# Substitutions in a minibinder against Clostridium stage III sporulation protein D

The starting design is a 78-residue helical minibinder that lays its first two helices against a helical face of stage III sporulation protein D from Clostridium. Every structure and outcome here is a computational prediction, and none comes from an experiment.

Target sequence: MSLCNKVQERIIEEANYIITTKHTIRATAKAFNISKSTIYLDVTSRLFSINKDLYYEVRQVLEFNKKWRYSRGGKACQIRKRGKSLND

Starting design: DPYTREEASRILDEIFSILAEAARQNGVSAEEIRELLRFMAEIFLPDIESPEERRYQRRRAKEKAKELIEMVKEMEAQ

A model of the two together, with the target as the first chain:
């Protein structure tokens, strides 16, 4: 069972928006007036199933935004954490 | 707007289901699946407000990841 064409088109629009604007999932949700959980699923697991290359482009943006948010906010806190994995 | 426990559970279950179907239809390496699940959990888990719920969902994510990776490894052996 594949996603319908309209849903796939929306997912591609969301992906291109993130790639061009470098916005977060939260900001993208506001821009599209779609829930954050829907944007998240759209541009991660669903996009991976539709177009792996586009998924990895979006992923690079998401990783950059996560890294820079942590870097900027973490300067006041000297404790480094290994927050890039599921390991505790 | 943090995720409720029920939303977090639904999201995790849906990720697993979507990735399992993609692996069956398109083929995905076990290494790719491991990295996908790790990355997806890392961006999703911080949006869970309760530390207790985050720990619970992290444990569920690890269990589901193991299941999915085992499935994909069997498909790679074909």
């Amino acid at each position: 069972m594949s996603l319908c064409n309209k849903v796939q088109e929306r997912i591609i629009e969301e992906a291109n928006y993130i790639i061009t604007t470098k916005h977060t999932i939260r900001a993208t949700a506001k821009a599209f007036n779609i829930s954050k959980s829907t944007i998240y699923l759209d541009v991660t697991s669903r996009l991976f199933s539709i177009n792996k290359d586009l998924y990895y482009e979006v992923r690079q943006v998401l990783e950059f935004n996560k890294k820079w948010r942590y870097s900027r906010g973490g300067k006041a806190c000297q404790i480094r954490k290994r927050g890039k994995s599921l390991n505790d | 707007d943090p995720y409720t426990r029920e939303e977090a559970s639904r999201i995790l279950d849906e990720i697993f289901s979507i990735l399992a179907e993609a692996a069956r239809q398109n083929g995905v390496s076990a290494e790719e699946i491991r990295e996908l699940l790790r990355f997806m959990a890392e961006i999703f888990l911080p949006d869970i407000e309760s530390p207790e719920e985050r720990r619970y969902q992290r444990r569920r994510a690890k269990e589901k990841a193991k299941e999915l990776i085992e499935m994909v490894k069997e498909m790679e052996a074909q």

From binder helix 1, I11, I15, I18 and L19 follow the target surface between S37 and F48, while E14 pairs with target R46. Helix 2 sets L36, F39 and M40 against the region around target Y55, and I43 and F44 against target Y40. Each mutant is made from, and compared with, the best design so far, called the reference.

## D to P at position 1 and E to D at position 35

With these substitutions the modelled interface improves. At the binder's N terminus, P1 gives up a salt bridge to target K36 but keeps the backbone hydrogen bond. In helix 2, D35 forms a salt bridge with target R59, which E35 only grazed. Binder E32 and E42 also settle against target F48 and K66, respectively. Neither substitution can be credited alone, and both enter the reference.

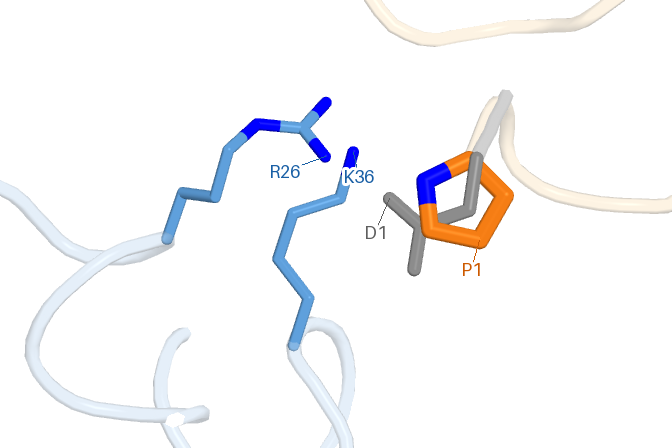
D to P at position 1 near target R26 and K36, with the old side chain gray, the new one orange and target residues blue. The close-ups each come from a single predicted structure, whose polar contacts are dashed; the text goes by what most predictions agree on, which may be fewer bonds.

## P to K at position 1 and F to L at position 44

The modelled interface deteriorates, and the reference stands. Binder K1 retains the backbone hydrogen bond to target K36, and L44 still meets target Y40. Leucine may match that ring less well than phenylalanine does, but the contacts offer no clear explanation.

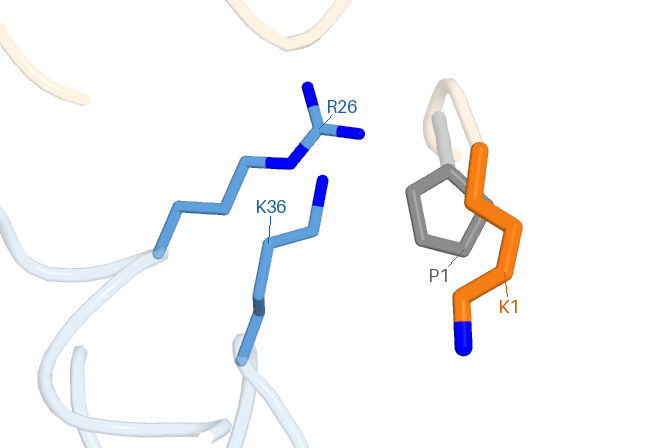
P to K at position 1, with target R26 and K36.

## I to A at position 11 and E to F at position 42

This pair makes the modelled interface deteriorate sharply, leaving no reliable placement for the binder. In the reference, I11 lies against target S37, Y40 and L41, and E42 forms a salt bridge with target K66. Alanine removes bulk and phenylalanine removes charge, and either loss could matter.

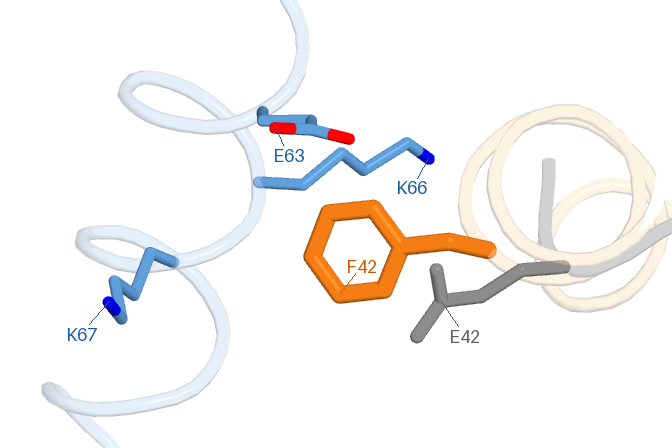
E to F at position 42, with target E63, K66 and K67.

## Y to A at position 3 and I to Y at position 18

Here the modelled interface deteriorates greatly, and the docking becomes uncertain. Binder Y3 had reached from its loop to target K36 and S37, while I18 rested on target S45 and R46. The mutant may leave a gap at one site and crowd the other.

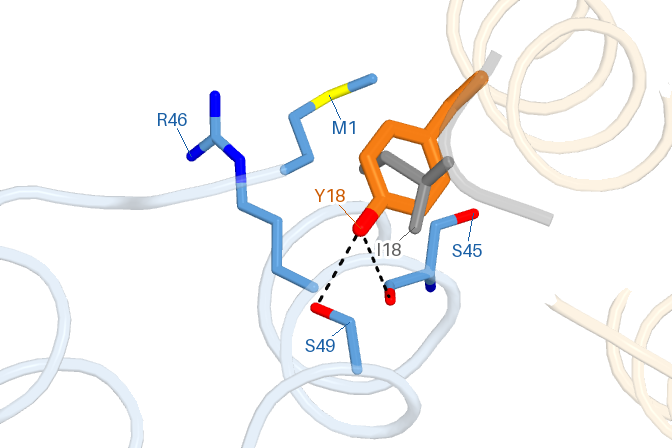
I to Y at position 18, with target M1, S45, R46 and S49.

## L to P at position 36 and F to L at position 44

The modelled interface deteriorates severely, with no trustworthy complex predicted. Binder L36 normally contacts target F48 and Y55, and F44 contacts target Y40. Proline is the likelier cause, since it tends to disrupt helices and the earlier mutant carrying L44 still docked.

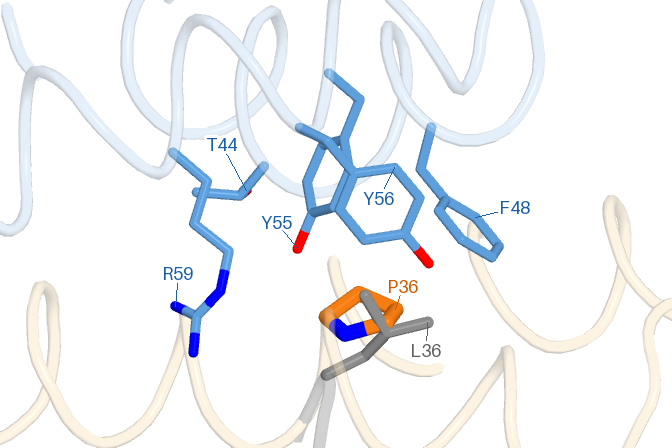
L to P at position 36, with target T44, F48, Y55, Y56 and R59.

## E to Y at position 32 and E to R at position 42

Without these glutamates the modelled interface deteriorates markedly, and the binder's position is unresolved. Its E32 had touched target F48, paired with K52 and hydrogen-bonded to Y56. Tyrosine cannot supply that charge, and arginine at 42 would plausibly repel target K66, the former partner of E42.

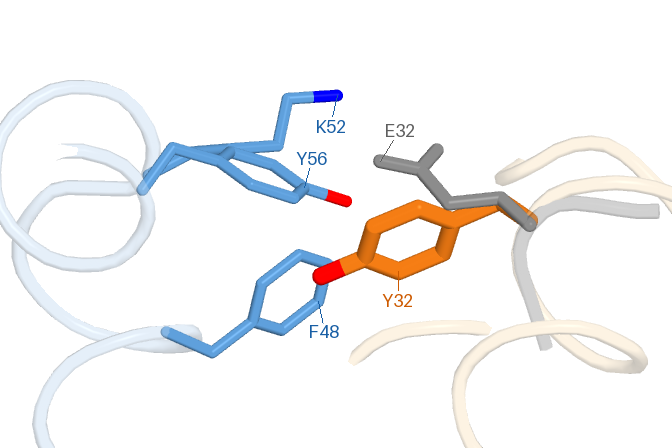
E to Y at position 32, with target F48, K52 and Y56.

## P to E at position 46

On this single substitution the modelled interface deteriorates. Binder P46 had no persistent contact, whereas E46 makes a salt bridge with target K66. Elsewhere, however, the hydrogen bonds from binder P1 to target K36 and from binder R10 to target S37 disappear. Those losses may outweigh the gain, and the reference keeps its proline.

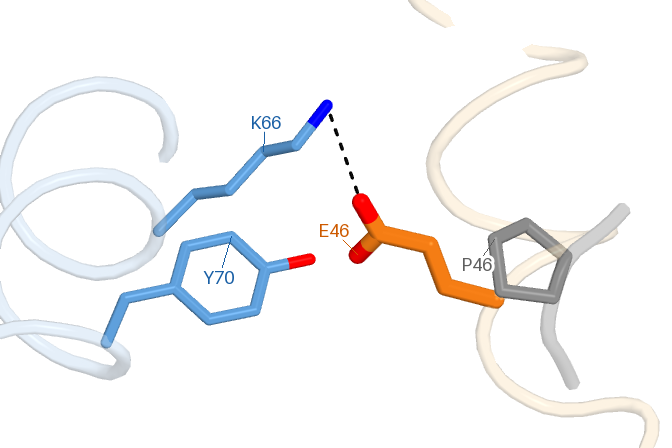
P to E at position 46, with target K66 and Y70.

## E to K at position 14 and D to E at position 35

The modelled interface deteriorates steeply, and no dependable arrangement emerges. Binder E14 had leaned on target L41 and paired with R46, while binder D35 paired with target R59. Since the starting design docks with E35, suspicion falls mainly on the lysine, which would put a positive charge beside target R46.

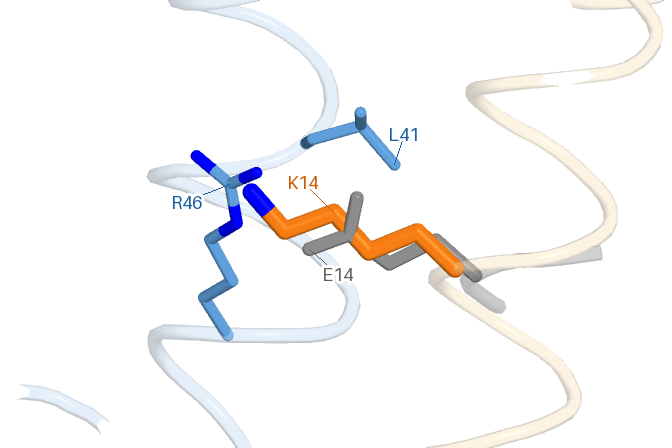
E to K at position 14, with target L41 and R46.

## E to H at position 32 and D to S at position 47

A large deterioration of the modelled interface follows, and the binder cannot be placed with confidence. These acids sit at opposite ends of helix 2, E32 pairing with target K52 and D47 with target K36. Removing both charges probably loosens the helix's hold, though their shares cannot be separated.

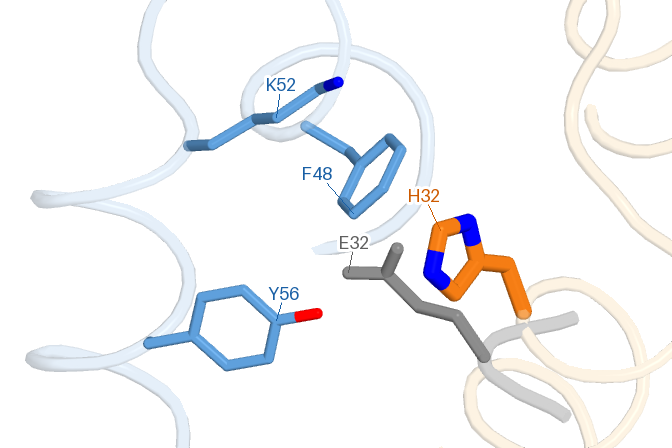
E to H at position 32, with target F48, K52 and Y56.

## F to H at position 39

Histidine alone makes the modelled interface deteriorate drastically, leaving no credible docking. Binder F39 lies against target R59, L62 and E63. The leucine and the aliphatic stems of its charged neighbours presumably suit a phenyl ring better than a smaller, polar imidazole.

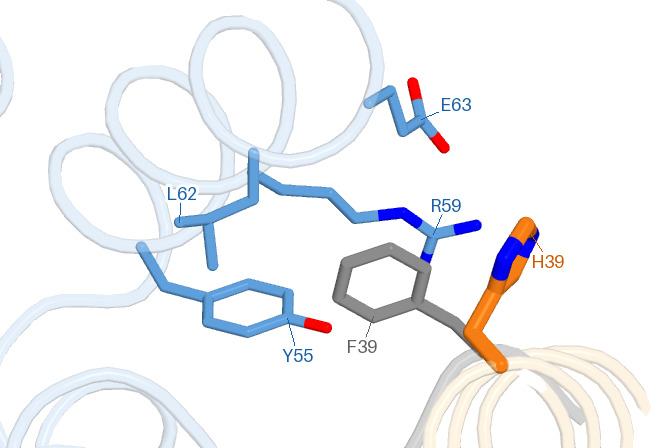
F to H at position 39, with target Y55, R59, L62 and E63.

## P to D at position 2 and F to Y at position 39

The modelled interface deteriorates heavily, and the binding mode is undefined. Binder P2 is a loop residue with no lasting target contact, so tyrosine is the stronger suspect. Its hydroxyl may be hard to accommodate among target R59, L62 and E63, although this mutant does not isolate it.

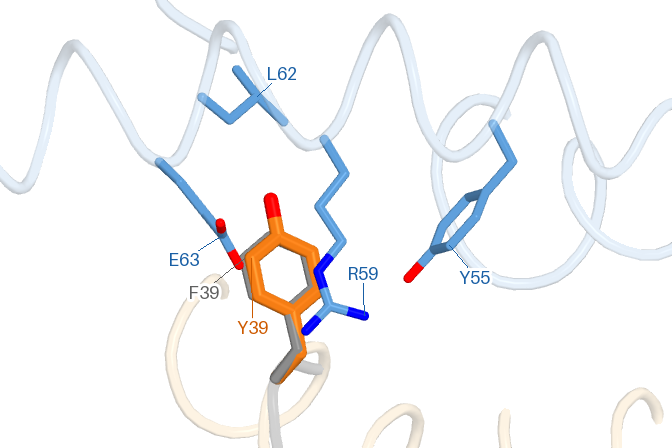
F to Y at position 39, with target Y55, R59, L62 and E63.

## E to I at position 14 and I to Q at position 18

Together these cause the modelled interface to deteriorate greatly, with no settled orientation. Binder E14 and I18, a turn apart on helix 1, both engage target R46, one by charge and the other by packing. Exchanging their polar and nonpolar roles probably undermines both interactions.

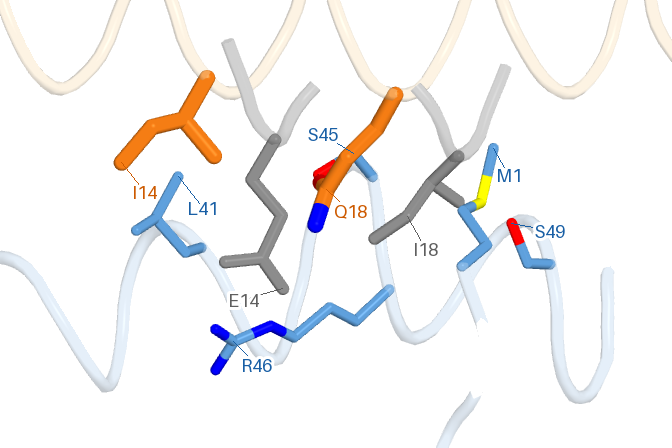
I to Q at position 18 and E to I at position 14, with target M1, L41, S45, R46 and S49.

## M to V at position 40

With valine the modelled interface deteriorates severely, and the binder finds no reliable seat. Its M40 had reached target T44, S45 and Y55, with a backbone hydrogen bond to target Y40. A short, branched side chain probably cannot span that surface as flexible methionine does.

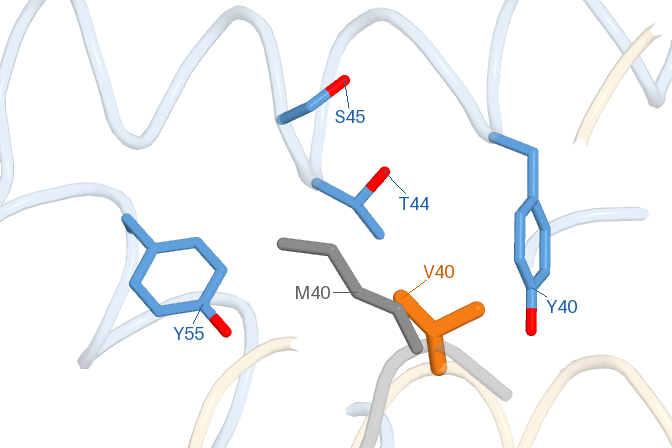
M to V at position 40, with target Y40, T44, S45 and Y55.

## E to W at position 32

The modelled interface deteriorates sharply, and the predicted placement is unreliable. This time position 32 changes alone. Tryptophan might seem a good neighbour for target F48 and Y56, but it adds bulk and cannot form a salt bridge with target K52, which suggests that glutamate's size and charge matter here.

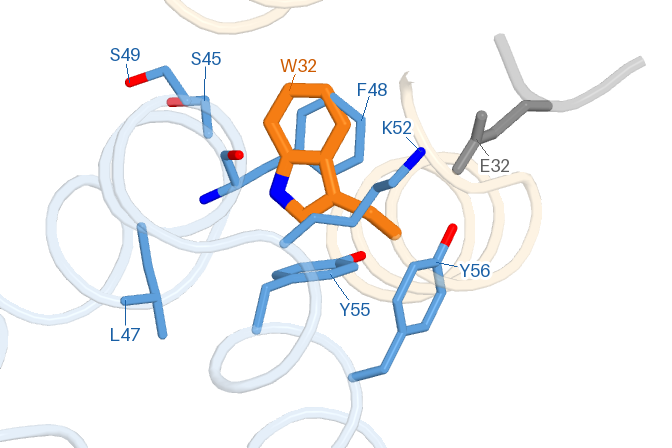
E to W at position 32, with target S45, L47, F48, S49, K52, Y55 and Y56.

## Q to W at position 57

The modelled interface improves, and W57 joins the reference. Neither side chain at this helix 3 position makes sustained contact with the target. Elsewhere, binder L19 gains packing against target S45, and binder M40 against target Y40, while binder R10, I11 and I15 lose contacts with target S37, L41 and Y40, respectively. An indirect effect through the binder's fold is possible, but these shifts do not explain the gain.

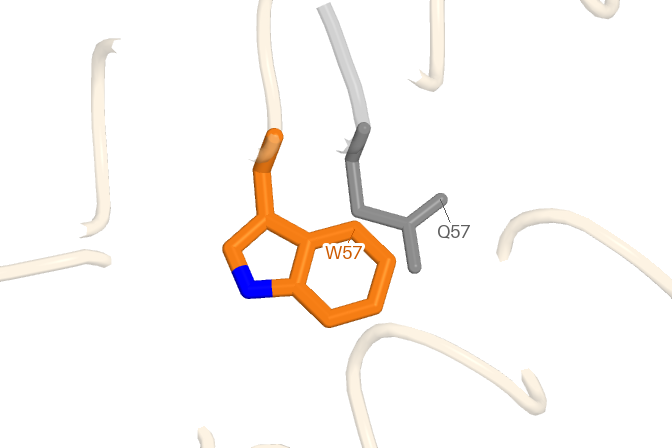
Q to W at position 57, with no target residue near enough to draw.

## I to R at position 11 and A to I at position 41

In this mutant the modelled interface deteriorates greatly. Binder R11 hydrogen-bonds to target S37 but loses isoleucine's packing against S37 and Y40, and binder I18 comes off target R46. A new salt bridge from binder D47 to target R69 does not compensate. Position 41 only brushes target Y40 before and after, so lost packing at 11 is the likelier cause.

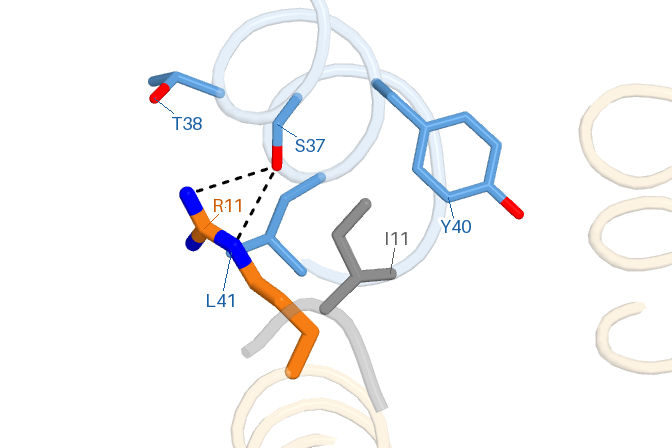
I to R at position 11, with target S37, T38, Y40 and L41.

## I to L at position 15 and P to E at position 46

With this pair the modelled interface improves, and both are carried forward. Binder I15 only skimmed target Y40 and L41, whereas L15 rests on target S45. E46 forms salt bridges with target K66 and R69, where proline had no stable contact. Binder E32 gains a hydrogen bond to target Y56, binder D47 packs against target K36, and binder M40 shifts its packing from target Y40 to Y55.

E46 alone was unfavorable earlier, so its value seems to depend on context. L15, the W57 now present, or both could make the difference.

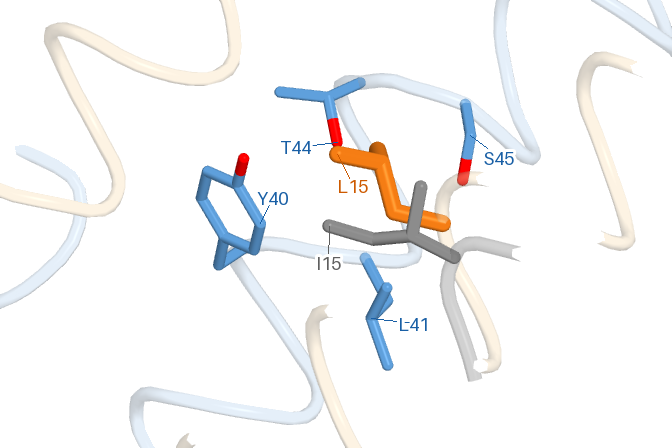
I to L at position 15, with target Y40, L41, T44 and S45.

## F to E at position 39

Glutamate makes the modelled interface deteriorate drastically, and no convincing complex remains. Although target R59 offers a positive charge, the acid would also face target L62 and E63. As with histidine and tyrosine, the result suggests that this site disfavors added polarity.

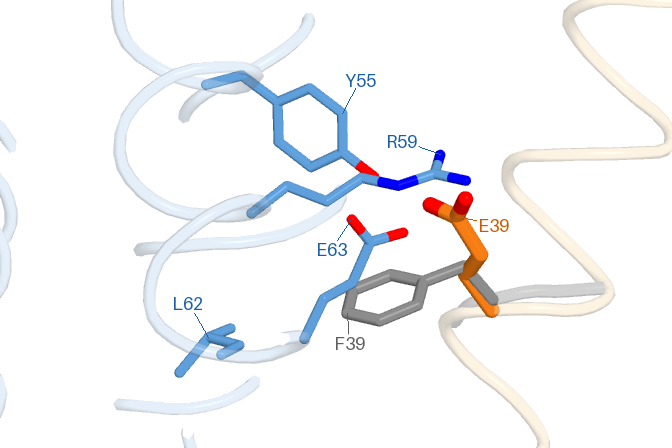
F to E at position 39, with target Y55, R59, L62 and E63.

## E to D at position 32 and D to N at position 47

The modelled interface deteriorates by a wide margin, so neither is kept. Binder D32 retains the charge but loses its hold on target F48, K52 and Y56, presumably for lack of reach. Binder N47 still touches target K36 and hydrogen-bonds to it, but the salt bridges to target R26 and K36 are gone. Both losses may contribute.

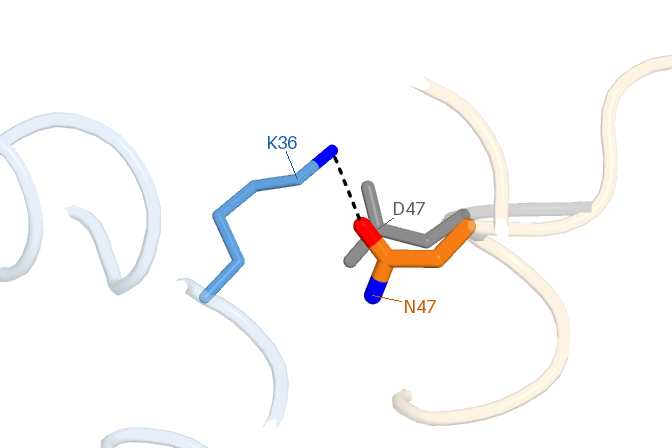
D to N at position 47, with target K36.

## The final design and what the target wants

The best design overall: PPYTREEASRILDELFSILAEAARQNGVSAEEIRDLLRFMAEIFLEDIESPEERRYWRRRAKEKAKELIEMVKEMEAQ

It carries D to P at position 1, I to L at position 15, E to D at position 35, P to E at position 46 and Q to W at position 57. Its modelled interface improves greatly on the start and is predicted with confidence.

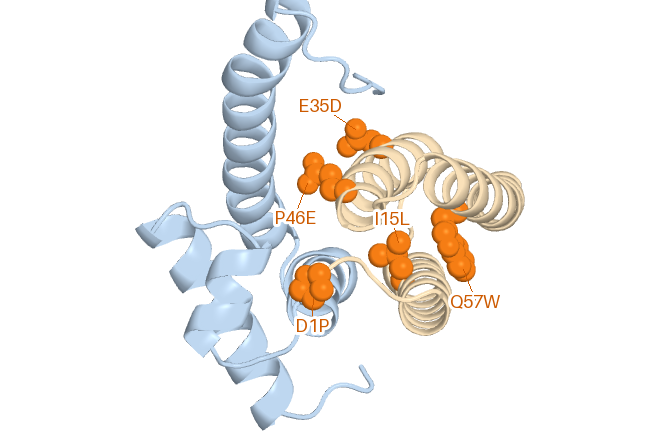
The whole final complex, with the target pale blue, the binder pale orange and side chains that differ from the start as orange spheres.

The predictions favor a hydrophobic centre built from two binder helices. The clearest preferences are phenylalanine at 39, against target R59, L62 and E63, and a long methionine at 40, against target T44, S45 and Y55. Binder I11, L15, I18, L36 and F44 extend this surface across target Y40, S45 and F48, though their evidence comes from paired substitutions.

Around that centre, the predictions favor acids facing the target's basic residues: binder E14 with target R46, E32 with K52, D35 with R59, and D47 with R26 and K36. Binder E46 can add target K66 and R69 in a suitable background. Length appears to matter alongside charge, with glutamate making the better contacts at 32 and aspartate at 35.

On these predictions, the things to avoid are polarity at 39, a short branched residue at 40, aromatic replacements at 32, proline at 36, small or charged residues at 11, and neutralizing or reversing the interface acids. A new salt bridge does not ensure better predicted binding, and a position away from the target, such as 57, can still matter.